Engineer: The target is the ribosomal processing cysteine protease Prp from Anaerococcus: MIDVTLLIKKEKRLGFAIKGHANFDQHGYDIVCAAVSILSYTAVNTLDYYEIDFDFFDDENEMKVSLKNSNEKSEIILNNFEIGIKTLLTNYNEYVNLNYREV
The starting design is an antibody Fv, with each chain numbered straight through from its own first residue: VH: EVQLVESGGGLVQPGGSLRLSCVASGLDIDESYMSWVRQAPGKGLEWVSAISGGEGSIYYSDSVKGRFTISRDSSMNTLYLQMDSLRVEDTAVYFCARHLEKIFGGEKYESNSLEYWGQGTLVTVSS VL: QSVVTQPPSVSAAPGQKVTISCSGGSFDDDDDYVSWYQQLPGTAPKLLIYDDDERASGIPDRFSGSKSGTSATLDITGLQTGDEADYYCGTYDVSTESLVFGGGTKLTVL

This is the structural model for those sequences.
Amino acid sequence: MIDVTLLIKKEKRLGFAIKGHANFDQHGYDIVCAAVSILSYTAVNTLDYYEIDFDFFDDENEMKVSLKNSNEKSEIILNNFEIGIKTLLTNYNEYVNLNYREV
Amino acid sequence: EVQLVESGGGLVQPGGSLRLSCVASGLDIDESYMSWVRQAPGKGLEWVSAISGGEGSIYYSDSVKGRFTISRDSSMNTLYLQMDSLRVEDTAVYFCARHLEKIFGGEKYESNSLEYWGQGTLVTVSS
Amino acid sequence: QSVVTQPPSVSAAPGQKVTISCSGGSFDDDDDYVSWYQQLPGTAPKLLIYDDDERASGIPDRFSGSKSGTSATLDITGLQTGDEADYYCGTYDVSTESLVFGGGTKLTVL
């Protein structure tokens, strides 16, 4: 199970966290893990492309992206990531979850 | 009506173990963001641990990491705190609490405010 | 940003107003929410205020919260003897992923 958490503060998106990256040996997980990875790294690379400040953490257990401040571009980028995960959930809800947490 | 009832407190020696229970009614423990908060006699509140609704992401204060384990059982609608390697400084009343629910973009989530509290259970760590 | 400071005690006569302050932590950014809790003697805490200034369900409007710059405040007007309690502010520390409470303020109604 891949656990995706969208980080929220004062009704704005300030990042996301992904847990479960370390266990890709299961059939079906490989496809879902690849989809989550491309969505998450596309979001990171797009934030970087638009010169948005963020903290990035990635180890064997967790990937986390955190912004200090939100702006119009970061909201669009993170909303697009959220929509991507929701799209994935339509057919793969046994392998990935999406949750929201206040930070 | 939400109700939280803690139990499992008692007297234990240093290095010992206890398991606290928090039986919930009026909420689904699997869908609730829950915390343990403790209060040493005559002292203030100290947050101990939390488990999020759904996946159950788990968080611990630095003071209890590696010694305490938070968990839940959906069939019993119960939150647990397994306390190992207990120390005298762990002596406190332990409360379970449910985080206040908020809405973002039509999606429900729990905030960092503690809306419902149990009555607490006393843990005394003493020789 | 782990230290949240409250005065250890405040007092006022029935019918008067009292202000309890809460400072430190991440309040400097003005982005972090503050909650307020009342703990009557021998009871569990009770949520009074969340999101800086929102009253919890069933809390009368003589309790109000606000946040400005480096501090948050809880105002209690029309003091009653039943308001005699300990009051805690609470916030979230992103760097440690933990809830942090102030040291508490003992309110005495004279």
All the structures and binding effects we discuss are computed predictions, and none of them has been measured. The first variant carries heavy G54N, a change in CDR-H2 that puts a small polar side chain where there is none. How does it compare with the parent, which is the starting design itself?

Analyst: The predicted effect of G54N is close to neutral, so the parent stays as it is. Heavy G54 has no lasting contact with the target, and N54 only grazes the target's N99, a strand residue. Elsewhere, heavy Y33 no longer hydrogen-bonds to the target's R101. The new side chain probably adds too little contact to matter.

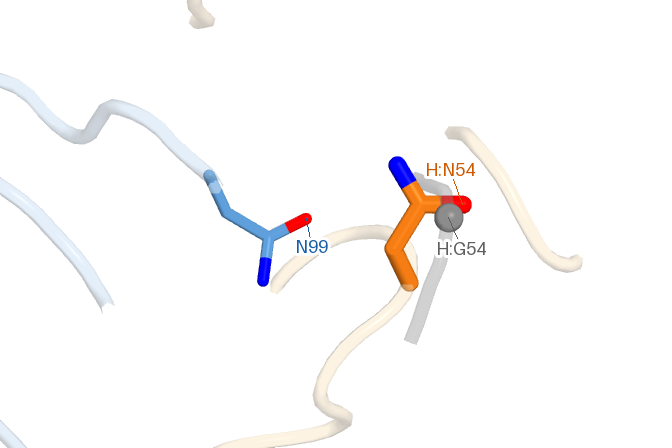
Close-up of heavy G54N with the target's N99; the old side chain is gray, the new one orange and the target blue. The close-ups each come from a single predicted structure, whose polar contacts are dashed; only those that persist from model to model count as bonds in the text.

Engineer: Next is heavy E107L, in CDR-H3. It swaps a negatively charged side chain for a greasy, uncharged one. What happens?

Analyst: This variant is a poorer predicted binder than the parent, and the change is not kept. In the parent, heavy E107 forms a salt bridge with K86, on a helix of the target, and also rests against Y100 on a neighboring strand. The model does not settle on a position for L107, so its new contacts can't be described. What is certain is that leucine has no charge to offer K86, and that loss may account for the result.

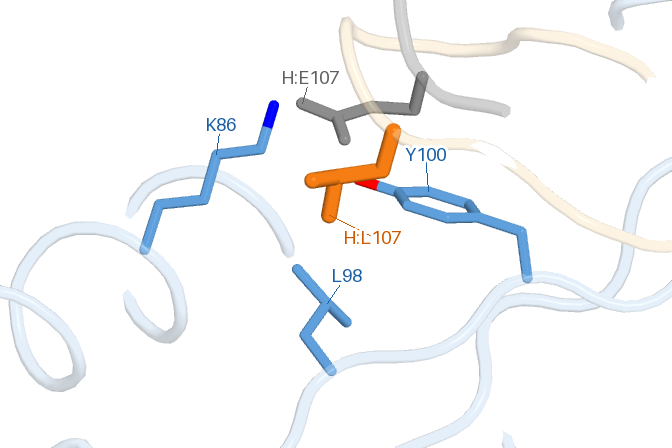
Close-up of heavy E107L with the target's K86, L98 and Y100.

Engineer: Heavy E55D, back in CDR-H2, keeps the negative charge but shortens the side chain by one carbon. How does that variant do against the same parent?

Analyst: It is expected to enhance affinity by a large margin, and it becomes the new parent. Heavy E55 sits against the target's D3, where two negative charges lie close together. D55 still touches D3, but it also reaches K19, hydrogen-bonds to T5 and forms a salt bridge with R101.

The surroundings shift too. Heavy S52 gains a hydrogen bond to R101, heavy Y109 now touches I8, and the backbone of heavy E110 pairs with that of Y100. In exchange, heavy Y33 loses its hydrogen bond to R101, heavy Y59 loses its packing there, and heavy F104 moves off I8. A likely reason for the gain is that the shorter acid finds positive and polar partners in place of a mostly repulsive neighbor.

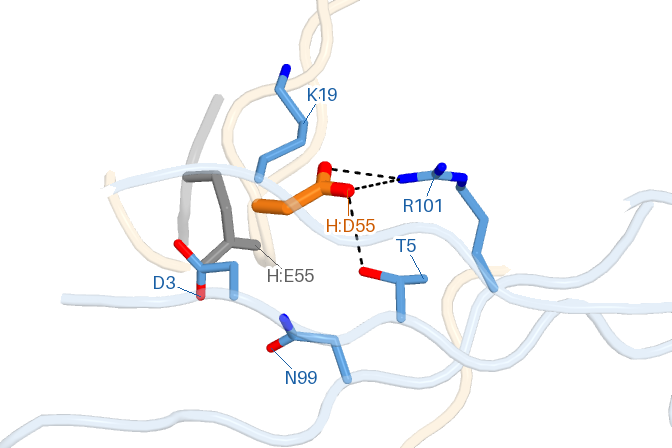
Close-up of heavy E55D, with the old binder laid onto the new pose, and the target's D3, T5, K19, N99 and R101.

Engineer: With D55 now in the parent, consider the light chain. Light D52Q, in CDR-L2, replaces an acid with a neutral amide. What is the outcome?

Analyst: The predicted effect is neither clearly positive nor clearly negative, and the parent is unchanged. Light D52 forms a salt bridge with the target's loop residue K10, while Q52 only grazes it. Other contacts appear at the same time: light Y33 hydrogen-bonds to E102 and, through its side chain, to the backbone of K10, and heavy K102 settles against E102. These gains may offset the lost charge pair.

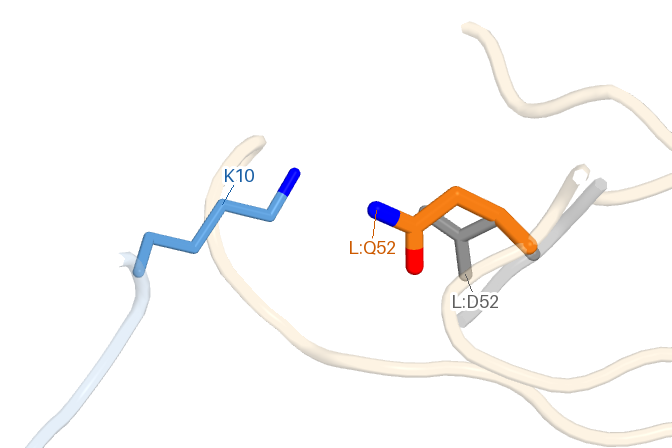
Close-up of light D52Q with the target's K10.

Engineer: Heavy position 107 comes up again, this time as E107Y. The charge goes, and a large aromatic ring with a hydroxyl group arrives. Where does this one land?

Analyst: E107Y is a better predicted binder than the parent, so Y107 is carried forward alongside D55. The old glutamate pairs its charge with K86 and touches Y100. The tyrosine gives up the salt bridge but lies against K86, L98 and Y100 together.

There are smaller shifts as well. The backbone of heavy K108 now pairs with that of Y100, and light D31 forms a salt bridge with K12, whereas heavy S57 loses a hydrogen bond to K19 and heavy Y109 loses touch with I8. Broad aromatic contact probably makes up for the missing charge. That would also fit the poorer prediction for leucine, which has neither charge nor ring, although leucine was tried in an earlier parent.

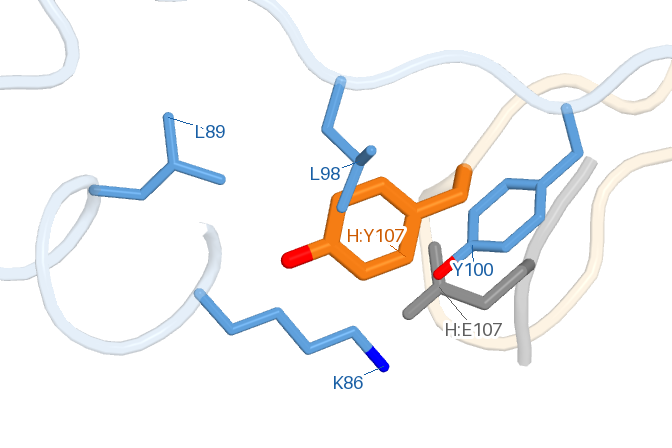
Close-up of heavy E107Y with the target's K86, L89, L98 and Y100.

Engineer: Heavy E110Y makes the same kind of swap three residues further along CDR-H3. How does it compare with the parent that holds D55 and Y107?

Analyst: It is expected to reduce affinity severely, and the change is dropped. Heavy E110 does several jobs in the parent: its backbone pairs with those of Y100 and E102, and its side chain lies along R101 and forms a salt bridge with it. Y110 merely grazes Y100 and E102.

The damage spreads, since heavy D55 loses its own salt bridge with R101, heavy K108 loses its backbone pairing and light D31 lets go of K12. Heavy F104 does gain contact with I8 and E11, and heavy S57 regains its hydrogen bond to K19, but the variant still ranks far below the parent. The likeliest explanation is that R101 needs a negative partner here, which tyrosine cannot be.

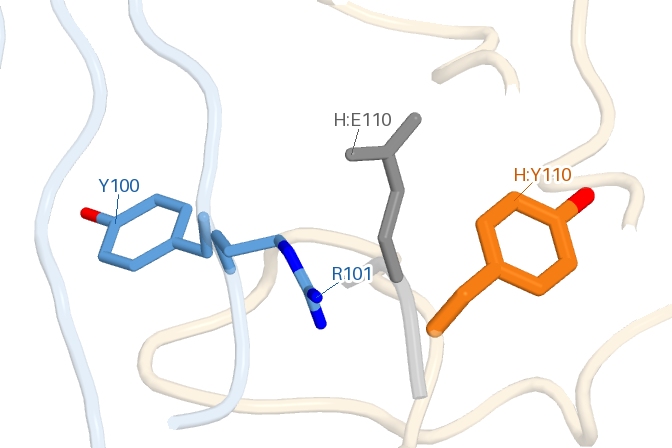
Close-up of heavy E110Y with the target's Y100 and R101.

Engineer: Heavy S57A, in CDR-H2, removes a single hydroxyl group. Does the prediction move?

Analyst: Hardly at all: S57A ranks about level with the parent, which stays in place. Heavy S57 makes only marginal contact with K19, E62 and R101, and A57 keeps a similarly light touch on K19 and R101. Heavy Y59 comes to rest against R101. With so little contact to begin with, the hydroxyl probably contributes little.

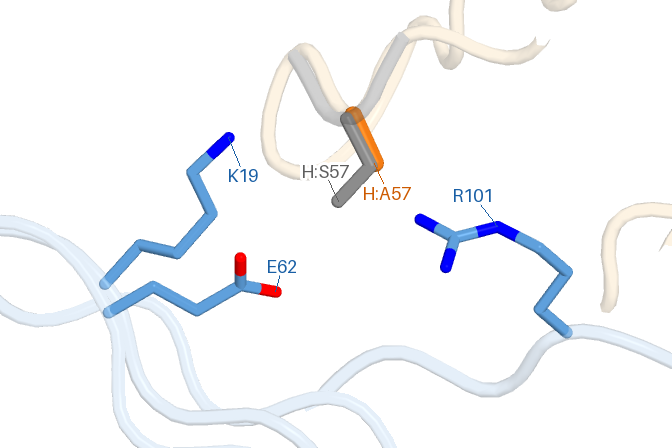
Close-up of heavy S57A with the target's K19, E62 and R101.

Engineer: Now heavy Y109L, in CDR-H3, which trades an aromatic side chain for a smaller, branched aliphatic one. What is the verdict?

Analyst: The predicted effect is positive, and L109 joins D55 and Y107 in the parent. Heavy Y109 lies against Y100 alone, but L109 contacts I8, Y100, R101 and E102. Heavy F104 also gains contact with I8, E11 and R13.

Some contacts go the other way: heavy Y107 moves off L98, heavy K108 loses its backbone pairing with Y100, and light D31 loses its salt bridge with K12. A plausible reading is that the smaller greasy side chain fits more closely against this patch, I8 included, and leaves F104 room to do the same.

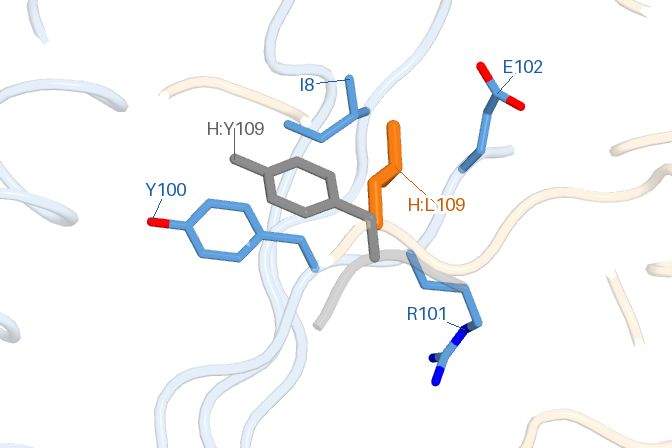
Close-up of heavy Y109L with the target's I8, Y100, R101 and E102.

Engineer: Heavy Y33N, in CDR-H1, replaces an aromatic ring with a short amide. How does that variant fare against the parent?

Analyst: It is a poorer predicted binder, and Y33 stays. The tyrosine lies flat against nothing we can specify beyond one residue, R101, which it touches steadily in the parent. N33 keeps no lasting contact with the target. The lost contact between the ring and R101 is the probable cause, as asparagine is too small to replace it.

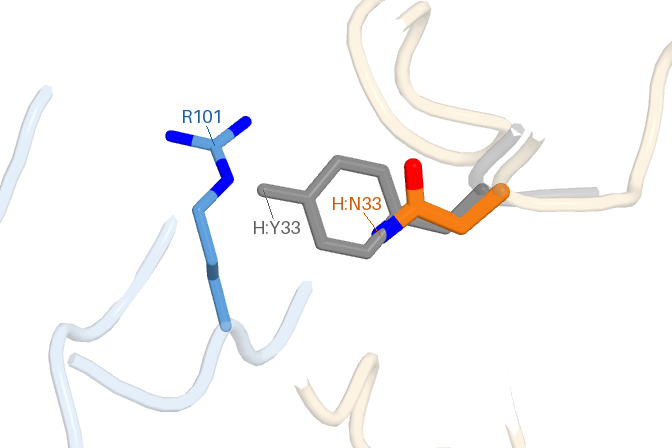
Close-up of heavy Y33N with the target's R101.

Engineer: Light D32Q, in CDR-L1, is another exchange of an acid for a neutral amide. What does it do?

Analyst: The variant comes out roughly equal to the parent, so nothing is carried forward. Light D32 forms a salt bridge with the target's K9. Q32 gives that up, and its side chain hydrogen-bonds to the backbone of V103 instead. The backbone of light D30 also gains a hydrogen bond to K9, and heavy K102 settles against E102. One polar contact seems to stand in for another.

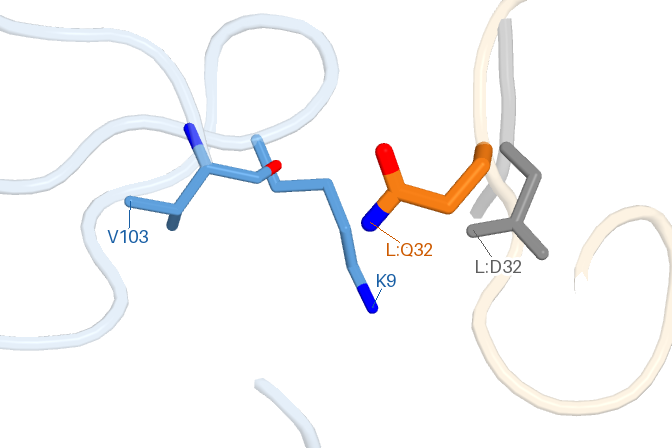
Close-up of light D32Q with the target's K9 and V103.

Engineer: Heavy D55E puts the longer acid back at position 55, now with Y107 and L109 in the parent. Is the effect any different here?

Analyst: D55E is expected to reduce affinity, so the aspartate remains. D55 touches D3 and K19, hydrogen-bonds to T5 and forms a salt bridge with R101. E55 keeps the contact with D3 and the salt bridge, but loses both T5 and K19. The charge is the same, so the difference probably comes from length, with the shorter acid better placed to satisfy all of its neighbors. This agrees with the earlier exchange in the opposite direction.

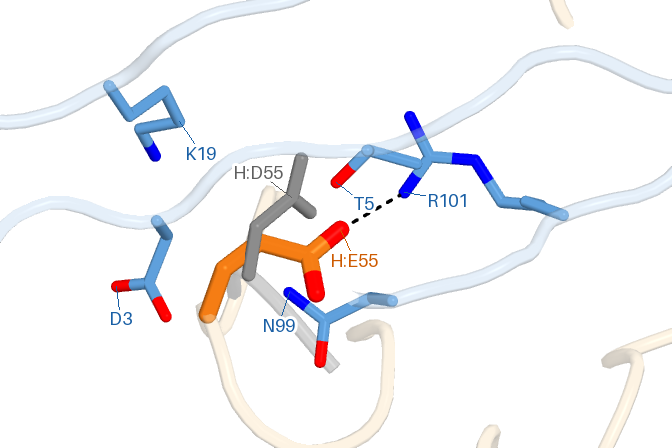
Close-up of heavy D55E with the target's D3, T5, K19, N99 and R101.

Engineer: Heavy Y59W, also in CDR-H2, gives a larger aromatic side chain without the tyrosine's hydroxyl. What is predicted?

Analyst: No real change, and the parent stands. Heavy Y59 hydrogen-bonds to R101, whereas W59 lies against the same residue without that bond. Ring contact may simply replace the hydrogen bond.

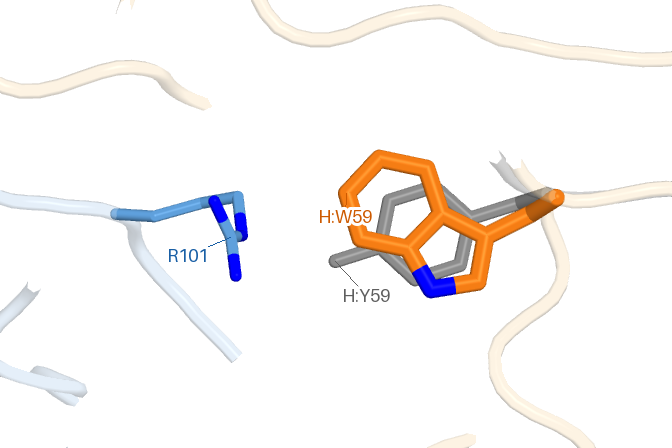
Close-up of heavy Y59W with the target's R101.

Engineer: Heavy G54 returns, this time as G54I. A bulky, branched, greasy side chain takes the place of a bare glycine. How does it rank?

Analyst: Far below the parent; the predicted effect is strongly negative. G54 only grazes D3 and N99, while I54 presses against N99. Heavy Y33 loses its contact with R101, and heavy F104 loses R13. Heavy D55 gains a backbone hydrogen bond to K19 and heavy Y107 reaches L98 again, yet neither rescues the variant.

A greasy side chain against the polar N99 is a poor match, which may be part of the reason. Asparagine, tried here in the starting design, is polar and made little difference.

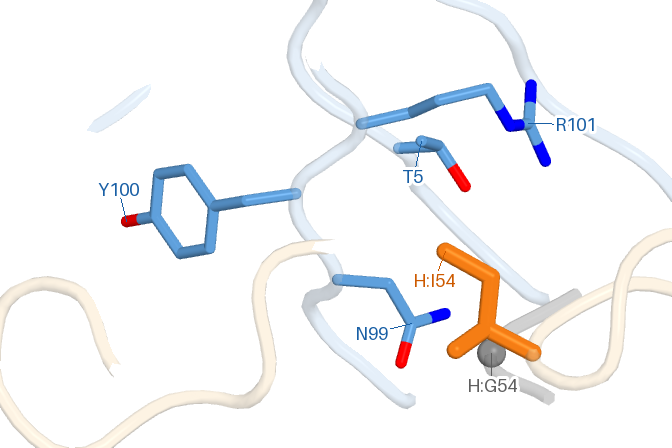
Close-up of heavy G54I with the target's T5, N99, Y100 and R101.

Engineer: Heavy Y59L removes both the ring and the hydroxyl at position 59. What follows?

Analyst: This variant also ranks about even with the parent, which is kept. The hydrogen bond from Y59 to R101 disappears, and L59 has no lasting contact with the target. The bond is probably worth little, since R101 has several other partners on the heavy chain.

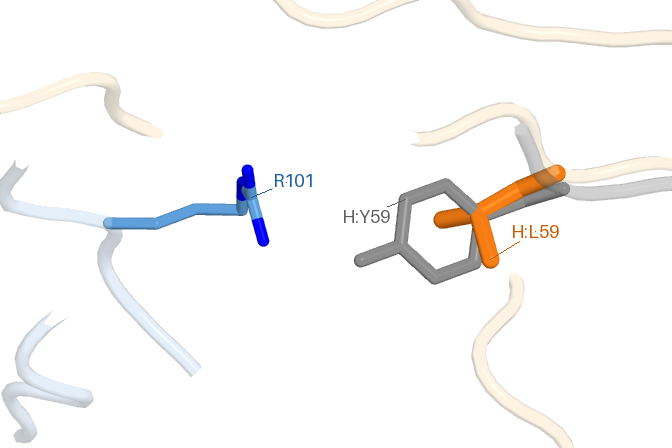
Close-up of heavy Y59L with the target's R101.

Engineer: Light D31E, in CDR-L1, lengthens an acid by one carbon. Does that register?

Analyst: Not noticeably; the two designs are predicted to bind about equally well, and D31 stays. Light D31 makes glancing contact with K9, K10 and N69, and E31 does the same with K9 and K10. Charge is preserved and the contact is slight either way, so a small effect is unsurprising.

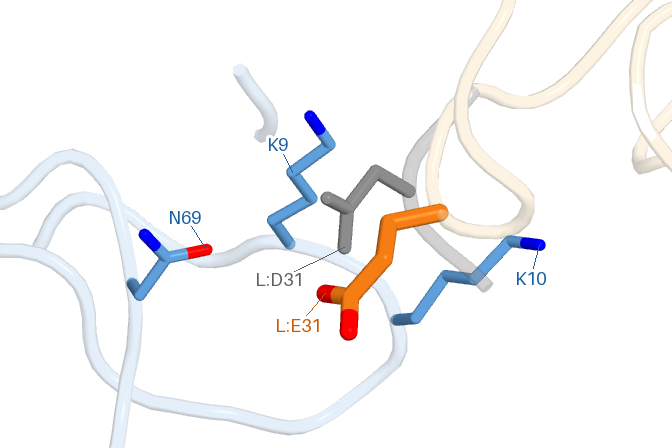
Close-up of light D31E with the target's K9, K10 and N69.

Engineer: Heavy Y59N places a short polar side chain at position 59. What is the result?

Analyst: The predicted effect is negligible, and the parent holds. As with leucine, the hydrogen bond to R101 is lost and N59 finds no steady partner. Tryptophan, leucine and asparagine all leave the prediction about where it was, which suggests that the position tolerates very different side chains.

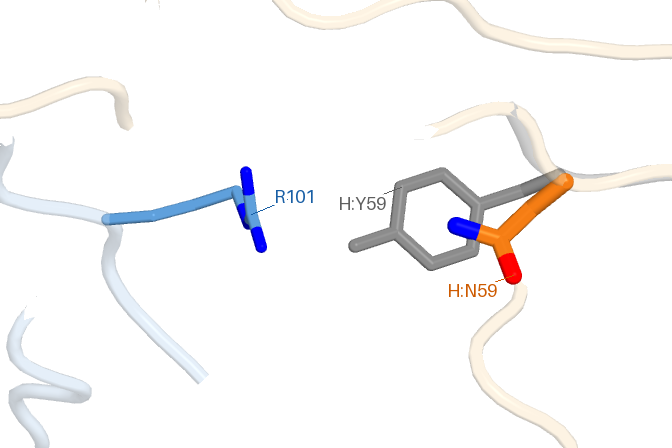
Close-up of heavy Y59N with the target's R101.

Engineer: Light Y33E, in CDR-L1, turns an aromatic residue into an acid. How does it compare?

Analyst: It is neither a better nor a poorer predicted binder to any meaningful degree, so Y33 is retained. Light Y33 lies against K10 and E102. E33 still touches K10, but brings its negative charge close to that of E102. Heavy K102 also settles against E102. Attraction to K10 may balance repulsion from E102.

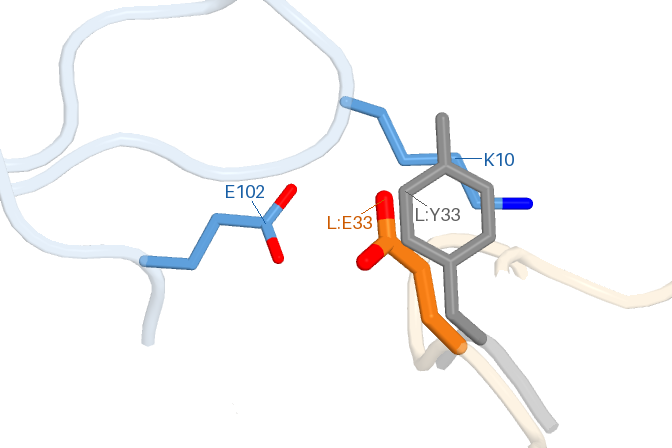
Close-up of light Y33E with the target's K10 and E102.

Engineer: Which design is the overall best, then?

Analyst: The parent holding heavy E55D + E107Y + Y109L is the best, and it is a far better predicted binder than the starting design. Its light chain is unchanged. Its sequences are: VH: EVQLVESGGGLVQPGGSLRLSCVASGLDIDESYMSWVRQAPGKGLEWVSAISGGDGSIYYSDSVKGRFTISRDSSMNTLYLQMDSLRVEDTAVYFCARHLEKIFGGYKLESNSLEYWGQGTLVTVSS VL: QSVVTQPPSVSAAPGQKVTISCSGGSFDDDDDYVSWYQQLPGTAPKLLIYDDDERASGIPDRFSGSKSGTSATLDITGLQTGDEADYYCGTYDVSTESLVFGGGTKLTVL

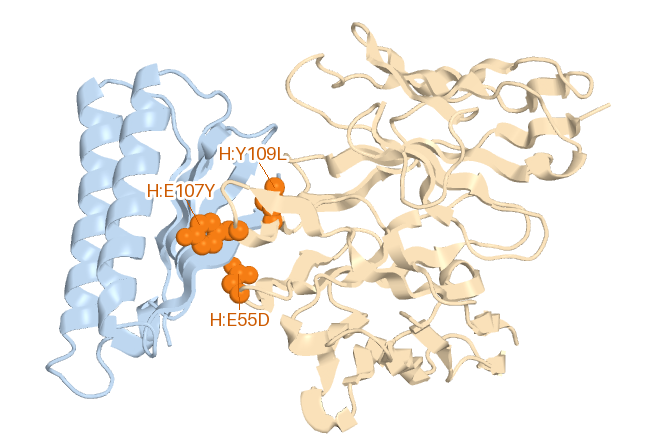
The whole final complex, with the target pale blue, the binder pale orange and the side chains that differ from the start shown as orange spheres.

Engineer: What does this target want from a binder?

Analyst: The predictions favor a heavy chain built around the target's R101 and the strand residues beside it. Position 55 wants a short acid: aspartate beats glutamate in both directions tested, apparently because it reaches T5 and K19 as well as R101. Position 110 should stay glutamate rather than tyrosine, and position 33 should keep its aromatic ring rather than asparagine.

In CDR-H3, position 107 favors tyrosine, which spreads over K86 and Y100. Leucine does poorly there, though it was judged in a different parent. Position 109 favors leucine over tyrosine, close to I8 and Y100. Heavy F104, K102 and N112 also make contacts in the final model, but no change tests them, so their importance is only an inference.

At position 54, the thing to avoid is a bulky greasy side chain such as isoleucine; glycine serves well, and asparagine is tolerated. Heavy 57 and 59 look permissive.

The light chain meets a positively charged stretch at K9 and K10, where acids are a natural match. Even so, single changes at light 31, 32, 33 and 52 barely move the prediction, so no one of those side chains appears essential. Changing several at once is untested, and might cost more.